# Fitting a minibinder to a heme-degrading domain protein

A tryptophan sits in a loop of our target, with a histidine next to it and a phenylalanine close by. This aromatic cluster marks one end of the site, which continues across a helix to a set of strands. The target is a heme-degrading domain-containing protein from an unclassified Microbacterium, and the sequence may represent just one domain.

Target: MGADSGVEKTLAEVIAQEEELRFDAFGYEDAYVAGTRMIELARSRDQAVAVSIVFGAQRVFHAARAGTRVENDLWLERKIRTVGSYAQSTYRVGLSFRLRGADFRSTNWHEPNDFAPFGGGFPIRVGELLVGVAAASGLAEADDHALVVEGLRALRER

Starting minibinder, 66 residues: MDVEEALKGGDKKAMIANLRWFVRLNKKYPHVRPTLRRQLKALKKKYGDDPAFQDVIREIEEALAQ

Predicted complex (target, then binder):
Amino acid sequence: MGADSGVEKTLAEVIAQEEELRFDAFGYEDAYVAGTRMIELARSRDQAVAVSIVFGAQRVFHAARAGTRVENDLWLERKIRTVGSYAQSTYRVGLSFRLRGADFRSTNWHEPNDFAPFGGGFPIRVGELLVGVAAASGLAEADDHALVVEGLRALRER
Amino acid sequence: MDVEEALKGGDKKAMIANLRWFVRLNKKYPHVRPTLRRQLKALKKKYGDDPAFQDVIREIEEALAQ
Repeated sequence: MGADSGVEKTLAEVIAQEEELRFDAFGYEDAYVAGTRMIELARSRDQAVAVSIVFGAQRVFHAARAGTRVENDLWLERKIRTVGSYAQSTYRVGLSFRLRGADFRSTNWHEPNDFAPFGGGFPIRVGELLVGVAAASGLAEADDHALVVEGLRALRER
Repeated sequence: MDVEEALKGGDKKAMIANLRWFVRLNKKYPHVRPTLRRQLKALKKKYGDDPAFQDVIREIEEALAQ
């Protein structure tokens, strides 16, 4: 299989995760539970990662592990903004550009330094409505993405 | 705190806050307009008669009219 085949497979998996992780409701306690799970997993794996969950402009969860820096917060903001702009996970956005052979940074209707088309930002949806974003920064993009998915899945296992 | 109570009571505030965030993004990043339009359609279909959403519906409509 070529590189495009691997990208297509990963993209399909990410789209499926977005469909799986749609909620009937999502409030402040859900953000606390999911965010806490992400940090507990990161701690058990000795990962240097920062995690944020926002409802629009309101930060409702944030934790940073030792080894992270202020740049991780800047990347969290870019990932959050990317989810807000596309209503898709940041991994999906980045993989979609790669599959089309398009360069995210050369799109002049974007301000590329404001966005992060790399895994780790994930939409929180109630039905069809985007109500928030969960994001991680500090790991490889696939690992940032997976951490957020695993944290959100904890809500489904309750 | 009861998770069911939080889910039931807090969701409208979170939805409204995120919709207002979309309005702010639309002002700065024009590519958000198609997403915002879809959100408005879904919002009006499900919550068009809900008093809690009327101000934000008006805000979105005003943003899309510009």

Every structure here was computed, and every gain, loss or tie is an estimate rather than a measurement. We will follow the variants in order, comparing each with the best one up to that point, the working design.

## Isoleucine in place of Ala14

We begin in the binder's first helix, where isoleucine in place of Ala14 was predicted to improve binding greatly. Alanine had touched only the target's Phe55, whereas isoleucine also reached Tyr28. The larger hydrophobic side chain probably filled space beside those rings that a methyl group left empty. Ile14 entered the working design.

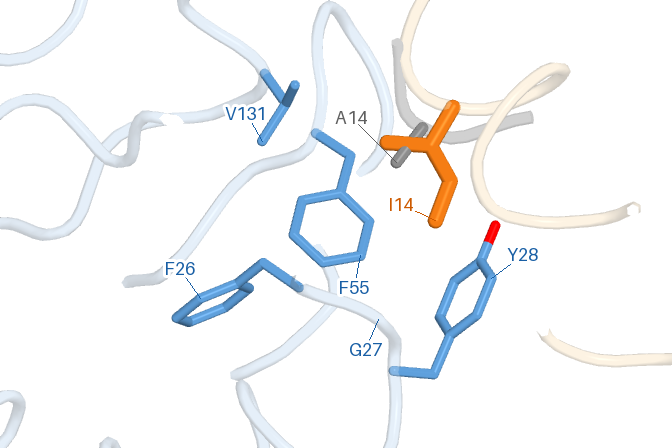
Isoleucine (new, orange) in place of Ala14 (old, gray), with target residues including Tyr28 and Phe55 in blue. These views use one predicted model apiece and draw its polar contacts as dashes; only those that persist from model to model count as bonds in the text.

## Isoleucine in place of Met15

One residue along, isoleucine in place of Met15 left predicted binding about the same. The side chain kept the target's Val131 and traded Val126 for Leu129, while the binder's Trp21 picked up the target's Val133. One hydrophobic arrangement seemed as good as the other, and methionine stayed.

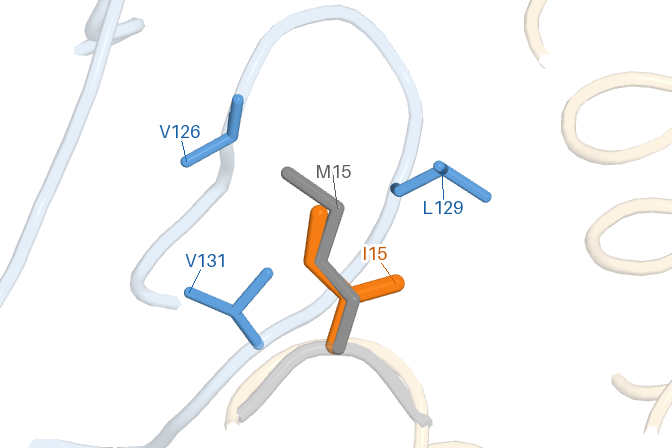
Isoleucine in place of Met15, beside the target's Val126, Leu129 and Val131.

## Tyrosine in place of Leu25

With tyrosine in place of Leu25, the modelled interaction got much weaker. Leucine, in the first helix, had rested on the target's Gly84, and the variant could not be placed reliably on the target. Glycine lets a partner come very close to the backbone, so a long, rigid ring may simply have lacked room.

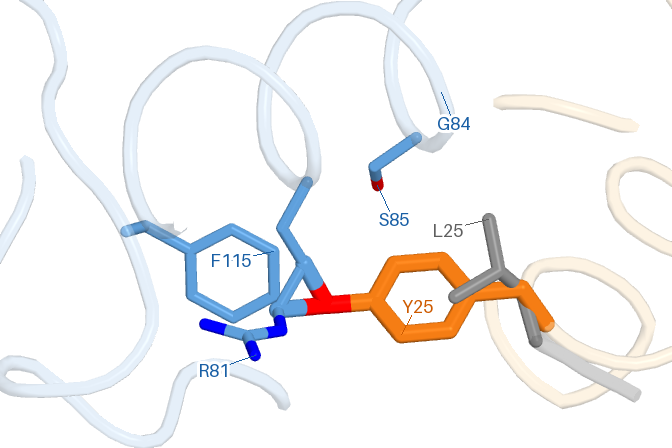
Tyrosine in place of Leu25, near the target's Arg81, Gly84 and Ser85.

## Tryptophan in place of Asn18

Tryptophan in place of Asn18 was strongly disfavored by the calculation. From the first helix, asparagine had hydrogen-bonded to the backbone of the target's Gly56 and Leu130 and leaned against Val131. The variant had no dependable binding geometry, which suggests that a bulky indole could not stand in for a small amide so close to the target's main chain.

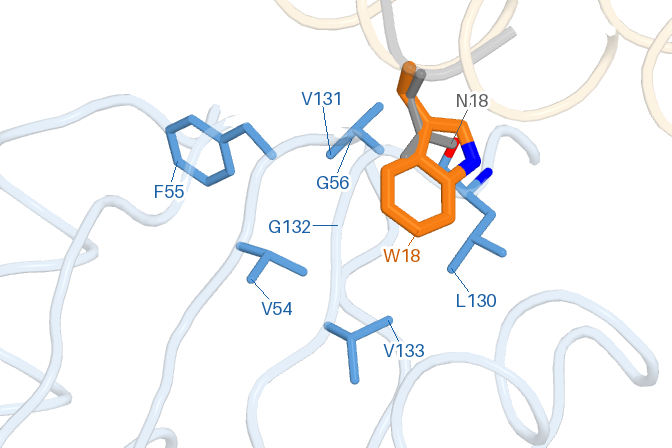
Tryptophan in place of Asn18, with the target's Gly56, Leu130 and Val131.

## Lysine in place of Ala6

Near the start of the first helix, lysine in place of Ala6 was computed to be highly favorable. Neither residue made lasting contact with the target, so the contacts do not explain this result. An effect on the binder's own fold or charge is possible. Lys6 joined Ile14 in the working design.

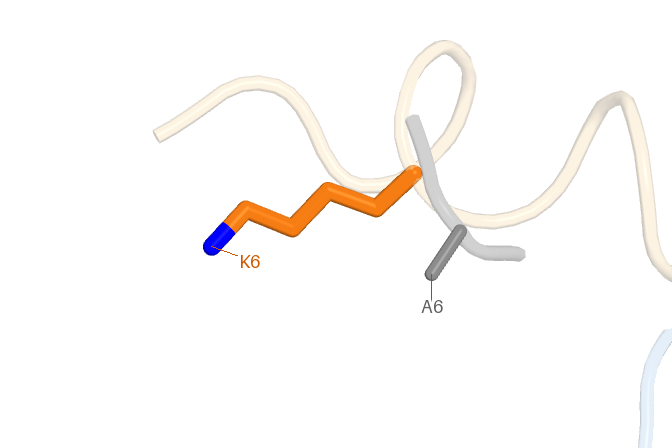
Lysine in place of Ala6, with the old binder overlaid on the new pose and no target residue near enough to draw.

## Phenylalanine in place of His31

Now to the second helix, where phenylalanine in place of His31 was predicted to impair binding. Histidine had hydrogen-bonded to the target's Ser85 and lain against Trp109 and Phe115. Phenylalanine touched Ser85, Tyr86 and Phe115, but lost both the hydrogen bond and Trp109. In this setting, the new packing apparently did not make up for them, and histidine remained.

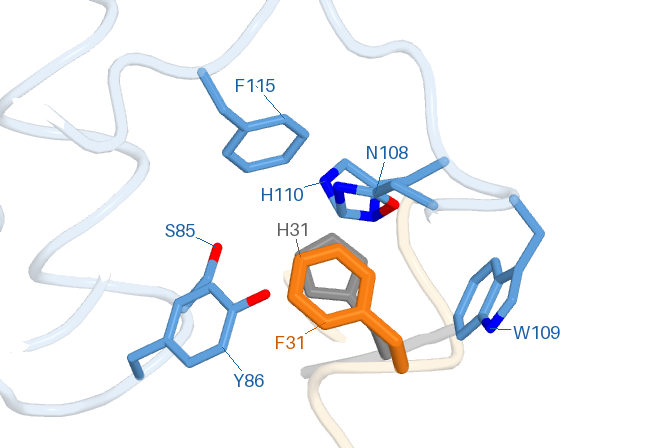
Phenylalanine in place of His31, among the target's Ser85, Tyr86, Trp109 and Phe115.

## Asparagine in place of Val32

Next door, asparagine in place of Val32 made the design less likely to bind, by the model. Valine had sat on the target's Ser85, and asparagine touched Tyr86 as well. But the binder's His31 switched its hydrogen bond from the target's Ser85 to Asn108, its Thr35 lost packing against Ser85, and its Ile14 lost the target's Gly27. The cost may have come from unsettling these other contacts.

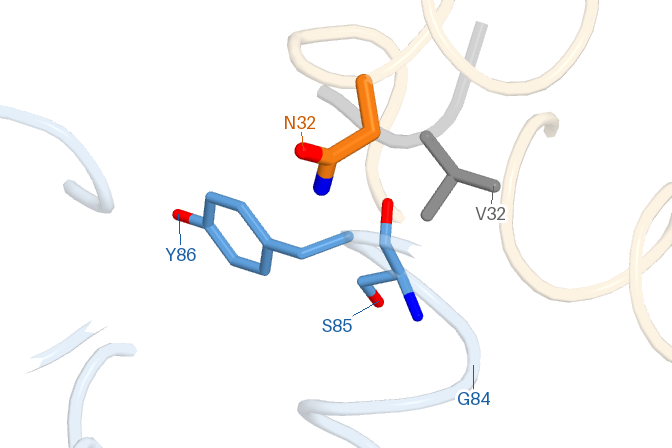
Asparagine in place of Val32, beside the target's Gly84, Ser85 and Tyr86.

## Histidine in place of Asn18

Histidine in place of Asn18 was computed to be unfavorable. It kept the hydrogen bond to the backbone of the target's Gly56, but the other moved from Leu130 to Val131, and the ring pressed against Leu130 and Gly132. More contact did not help. Taken with the tryptophan variant, this suggests a space suited to asparagine's size and bonding geometry.

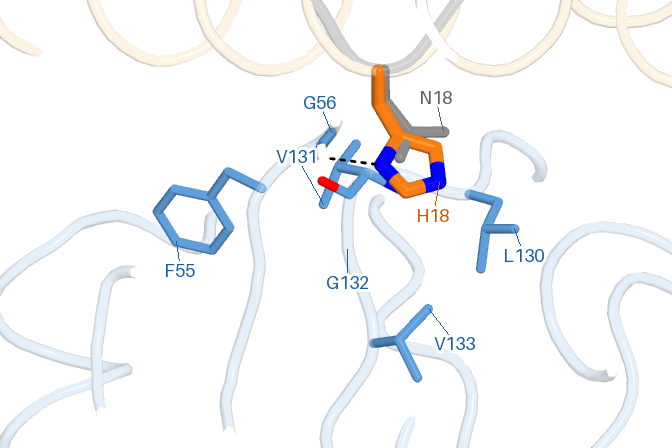
Histidine in place of Asn18, with the target's Gly56, Leu130, Val131 and Gly132.

## Glutamine in place of Glu4

The calculation was essentially indifferent to glutamine in place of Glu4. This position, early in the first helix, had no persistent target contact with or without its negative charge. The binder's Pro30 did gain a contact with the target's Trp109, to no evident benefit, and Glu4 was retained.

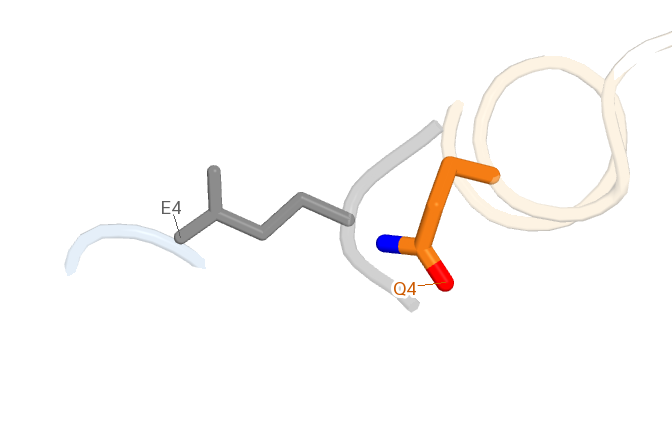
Glutamine in place of Glu4, with the old binder overlaid on the new pose and the target too distant to draw.

## Phenylalanine in place of Asp11

The modelled interaction got weaker with phenylalanine in place of Asp11. In the first helix, aspartate had touched the target's Ala25, and the ring kept that contact while adding Val126. The contacts alone offer no reason for the loss, though a large nonpolar group may have been too exposed here.

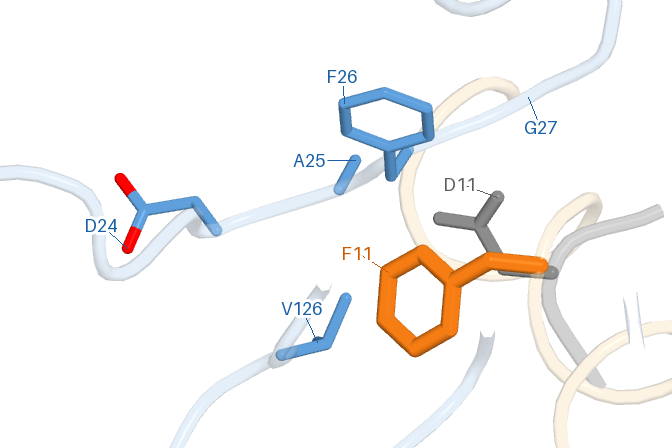
Phenylalanine in place of Asp11, near the target's Ala25, Phe26 and Val126.

## Valine in place of Ile14

Valine in place of Ile14 was predicted to impair binding severely. In the working design, isoleucine by then touched the target's Gly27, Tyr28, Phe55 and Val131. Valine, just one carbon smaller, held only the aromatic residues. Together with the alanine comparison, this argues that the position needed isoleucine's reach, and Ile14 stayed.

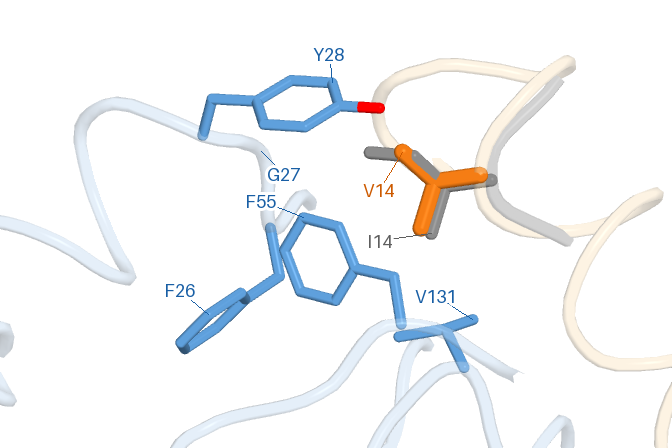
Valine in place of Ile14, with the target's Gly27, Tyr28, Phe55 and Val131.

## Glutamine in place of Tyr29

In the loop after the binder's first helix, glutamine in place of Tyr29 left the design far less likely to bind, by the model. Tyrosine had lain against the target's Arg81, Asp114 and Phe115, with a hydrogen bond to Asp114. No trustworthy complex emerged for the variant. Glutamine can form hydrogen bonds too, but it presumably could not supply a broad ring with a polar tip held in position.

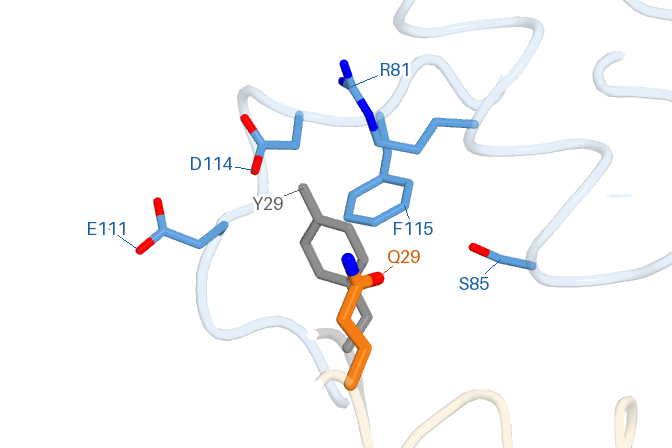
Glutamine in place of Tyr29, overlaid on the earlier design's pose beside the target's Arg81, Asp114 and Phe115.

## Leucine, tyrosine and phenylalanine in place of Phe22, Asn26 and His31

This variant combined leucine in place of Phe22, tyrosine in place of Asn26 and phenylalanine in place of His31, and it was favored by the calculation. In the first helix, Phe22 had covered the target's Gly84 and Leu130, whereas leucine only grazed Gly84. Position 26 had no stable target contact before or after. Phe31 gave up histidine's hydrogen bond but spread across the target's Ser85, Tyr86, Trp109, His110 and Phe115, and the binder's Leu25 gained the target's Arg81.

Remember that Phe31 alone had been disfavored. Its companions may have let it settle more fully into the aromatic cluster, but we cannot credit any one mutation. All three passed into the working design.

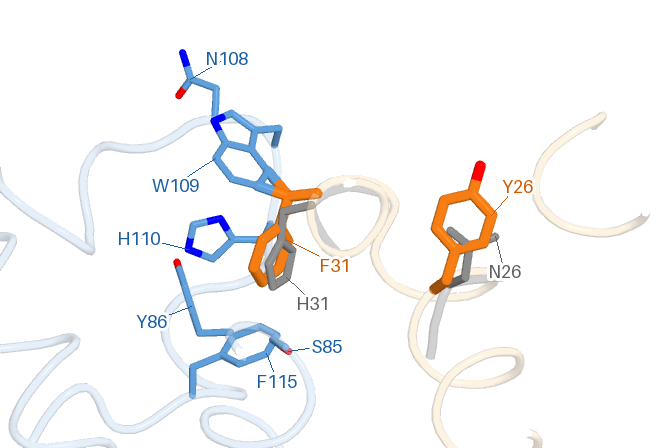
Phenylalanine in place of His31 and tyrosine in place of Asn26, with target residues including Tyr86, Trp109, His110 and Phe115.

## Isoleucine, serine and valine in place of Met15, Val32 and Thr35

Isoleucine in place of Met15, serine in place of Val32 and valine in place of Thr35 together had little effect on predicted binding. Ile15 exchanged the target's Val126 and Val131 for Leu129, and Ser32 stayed on its Ser85. In the second helix, Val35 lost threonine's hydrogen bond to the Ser85 backbone and touched Tyr86 and Ala87 instead. The binder's Trp21 and Leu22 gained the target's Val133 and Leu130, respectively, while Leu25 lost Arg81. Gains and losses may have cancelled, and the working design stood.

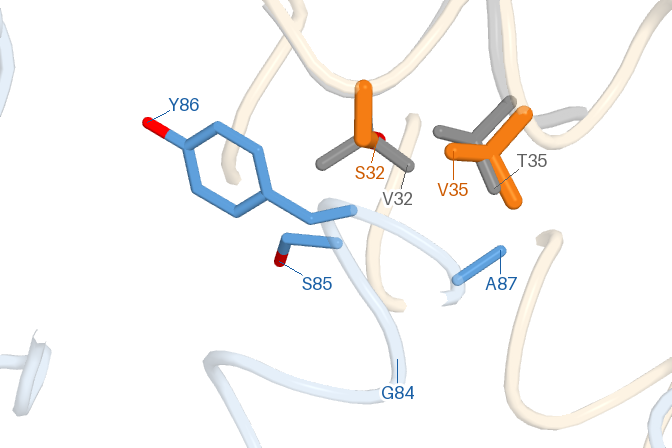
Valine in place of Thr35 and serine in place of Val32, near the target's Ser85, Tyr86 and Ala87.

## Methionine, leucine and proline in place of Trp21, Phe31 and Lys45

The combination of methionine in place of Trp21, leucine in place of Phe31 and proline in place of Lys45 was computed to be unfavorable. In the first helix, Met21 kept the target's Gly56 and Ala57 but lost tryptophan's reach to Ile80 and Gly84. Leu31 kept the target's Tyr86 and Phe115 and added Asn108, but lost Ser85, Trp109 and His110. Position 45 stayed clear of the target, although proline could have strained the second helix. Any of these might have contributed, and none was kept.

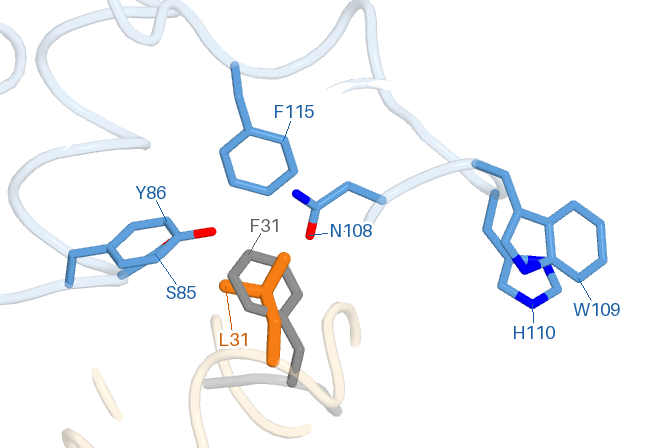
Leucine in place of Phe31, among the target's Tyr86, Asn108, Trp109 and Phe115.

## Valine in place of Thr35

On its own, valine in place of Thr35 left the modelled interaction about as strong as before. Again the hydrogen bond to the target's Ser85 backbone gave way to packing on Tyr86 and Ala87, and the binder's Leu22 reached the target's Leu130. These similarly shaped side chains seemed to offer equivalent alternatives, one polar and one hydrophobic. Threonine remained.

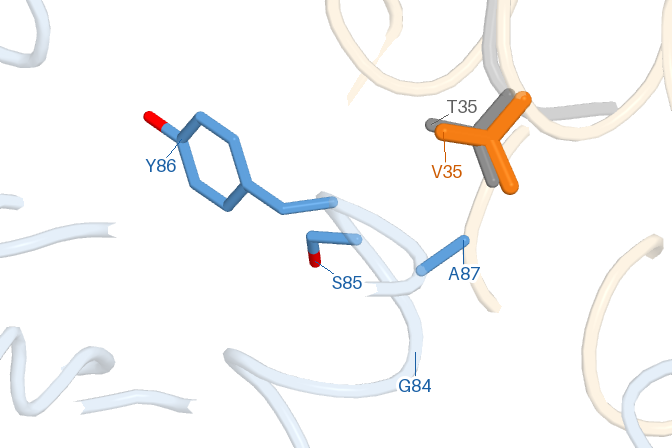
Valine in place of Thr35, beside the target's Ser85, Tyr86 and Ala87.

## Phenylalanine, methionine and valine in place of Met15, Leu22 and Phe31

With phenylalanine in place of Met15, methionine in place of Leu22 and valine in place of Phe31, predicted binding hardly moved. Phe15 added the target's Leu129 to Val126 and Val131, and Met22 moved from the edge of Gly84 to Leu130. Val31 kept only the target's Tyr86 and Phe115. Fuller packing on the strands may have offset thinner coverage of the aromatic cluster. The mutations were not adopted.

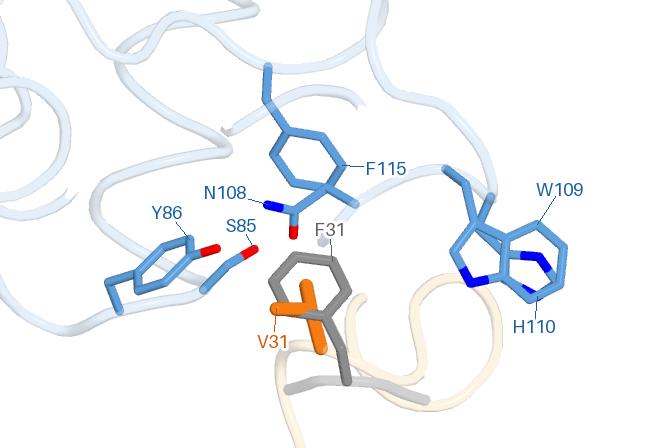
Valine in place of Phe31, with the target's Tyr86, Trp109, His110 and Phe115.

## What this target wants from a binder

The best design overall carried Lys6, Ile14, Leu22, Tyr26 and Phe31. Its interface was modelled with confidence, and it was predicted to bind far better than the starting design.

Final design: MDVEEKLKGGDKKIMIANLRWLVRLYKKYPFVRPTLRRQLKALKKKYGDDPAFQDVIREIEEALAQ

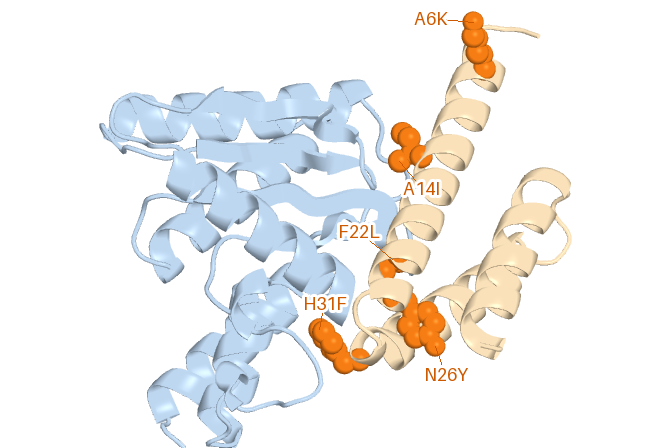
The final complex, with the target in pale blue, the binder in pale orange and side chains that differ from the start as orange spheres.

So what should we take away? The predictions favored isoleucine at binder position 14, against the target's Tyr28 and Phe55, and a compact asparagine at 18, bonded to the backbone of its Gly56 and Leu130. They favored leucine at 25, over the target's Gly84, and tyrosine at 29, offering a ring to its Arg81 and Phe115 and a hydrogen bond to Asp114. Lysine at 6 was also favored, for reasons the contacts left open.

The binder's Trp21 bridged the target's Gly56 and Ile80, though it was never mutated alone. Its Gln39 bonded to the backbone of the target's Glu128 and Leu130, and its Leu43 and Tyr47 covered Leu129, but these positions went untested. Position 15 accepted other hydrophobic residues, and 35 took threonine or valine. At 31, facing the aromatic cluster, phenylalanine was favored only together with Leu22 and Tyr26.

The predictions argued against shrinking position 14, putting rings at 11, 18 or 25, exchanging the tyrosine at 29 for glutamine, or placing asparagine at 32. Throughout, they favored a side chain that fitted its space over one that merely touched more of the target.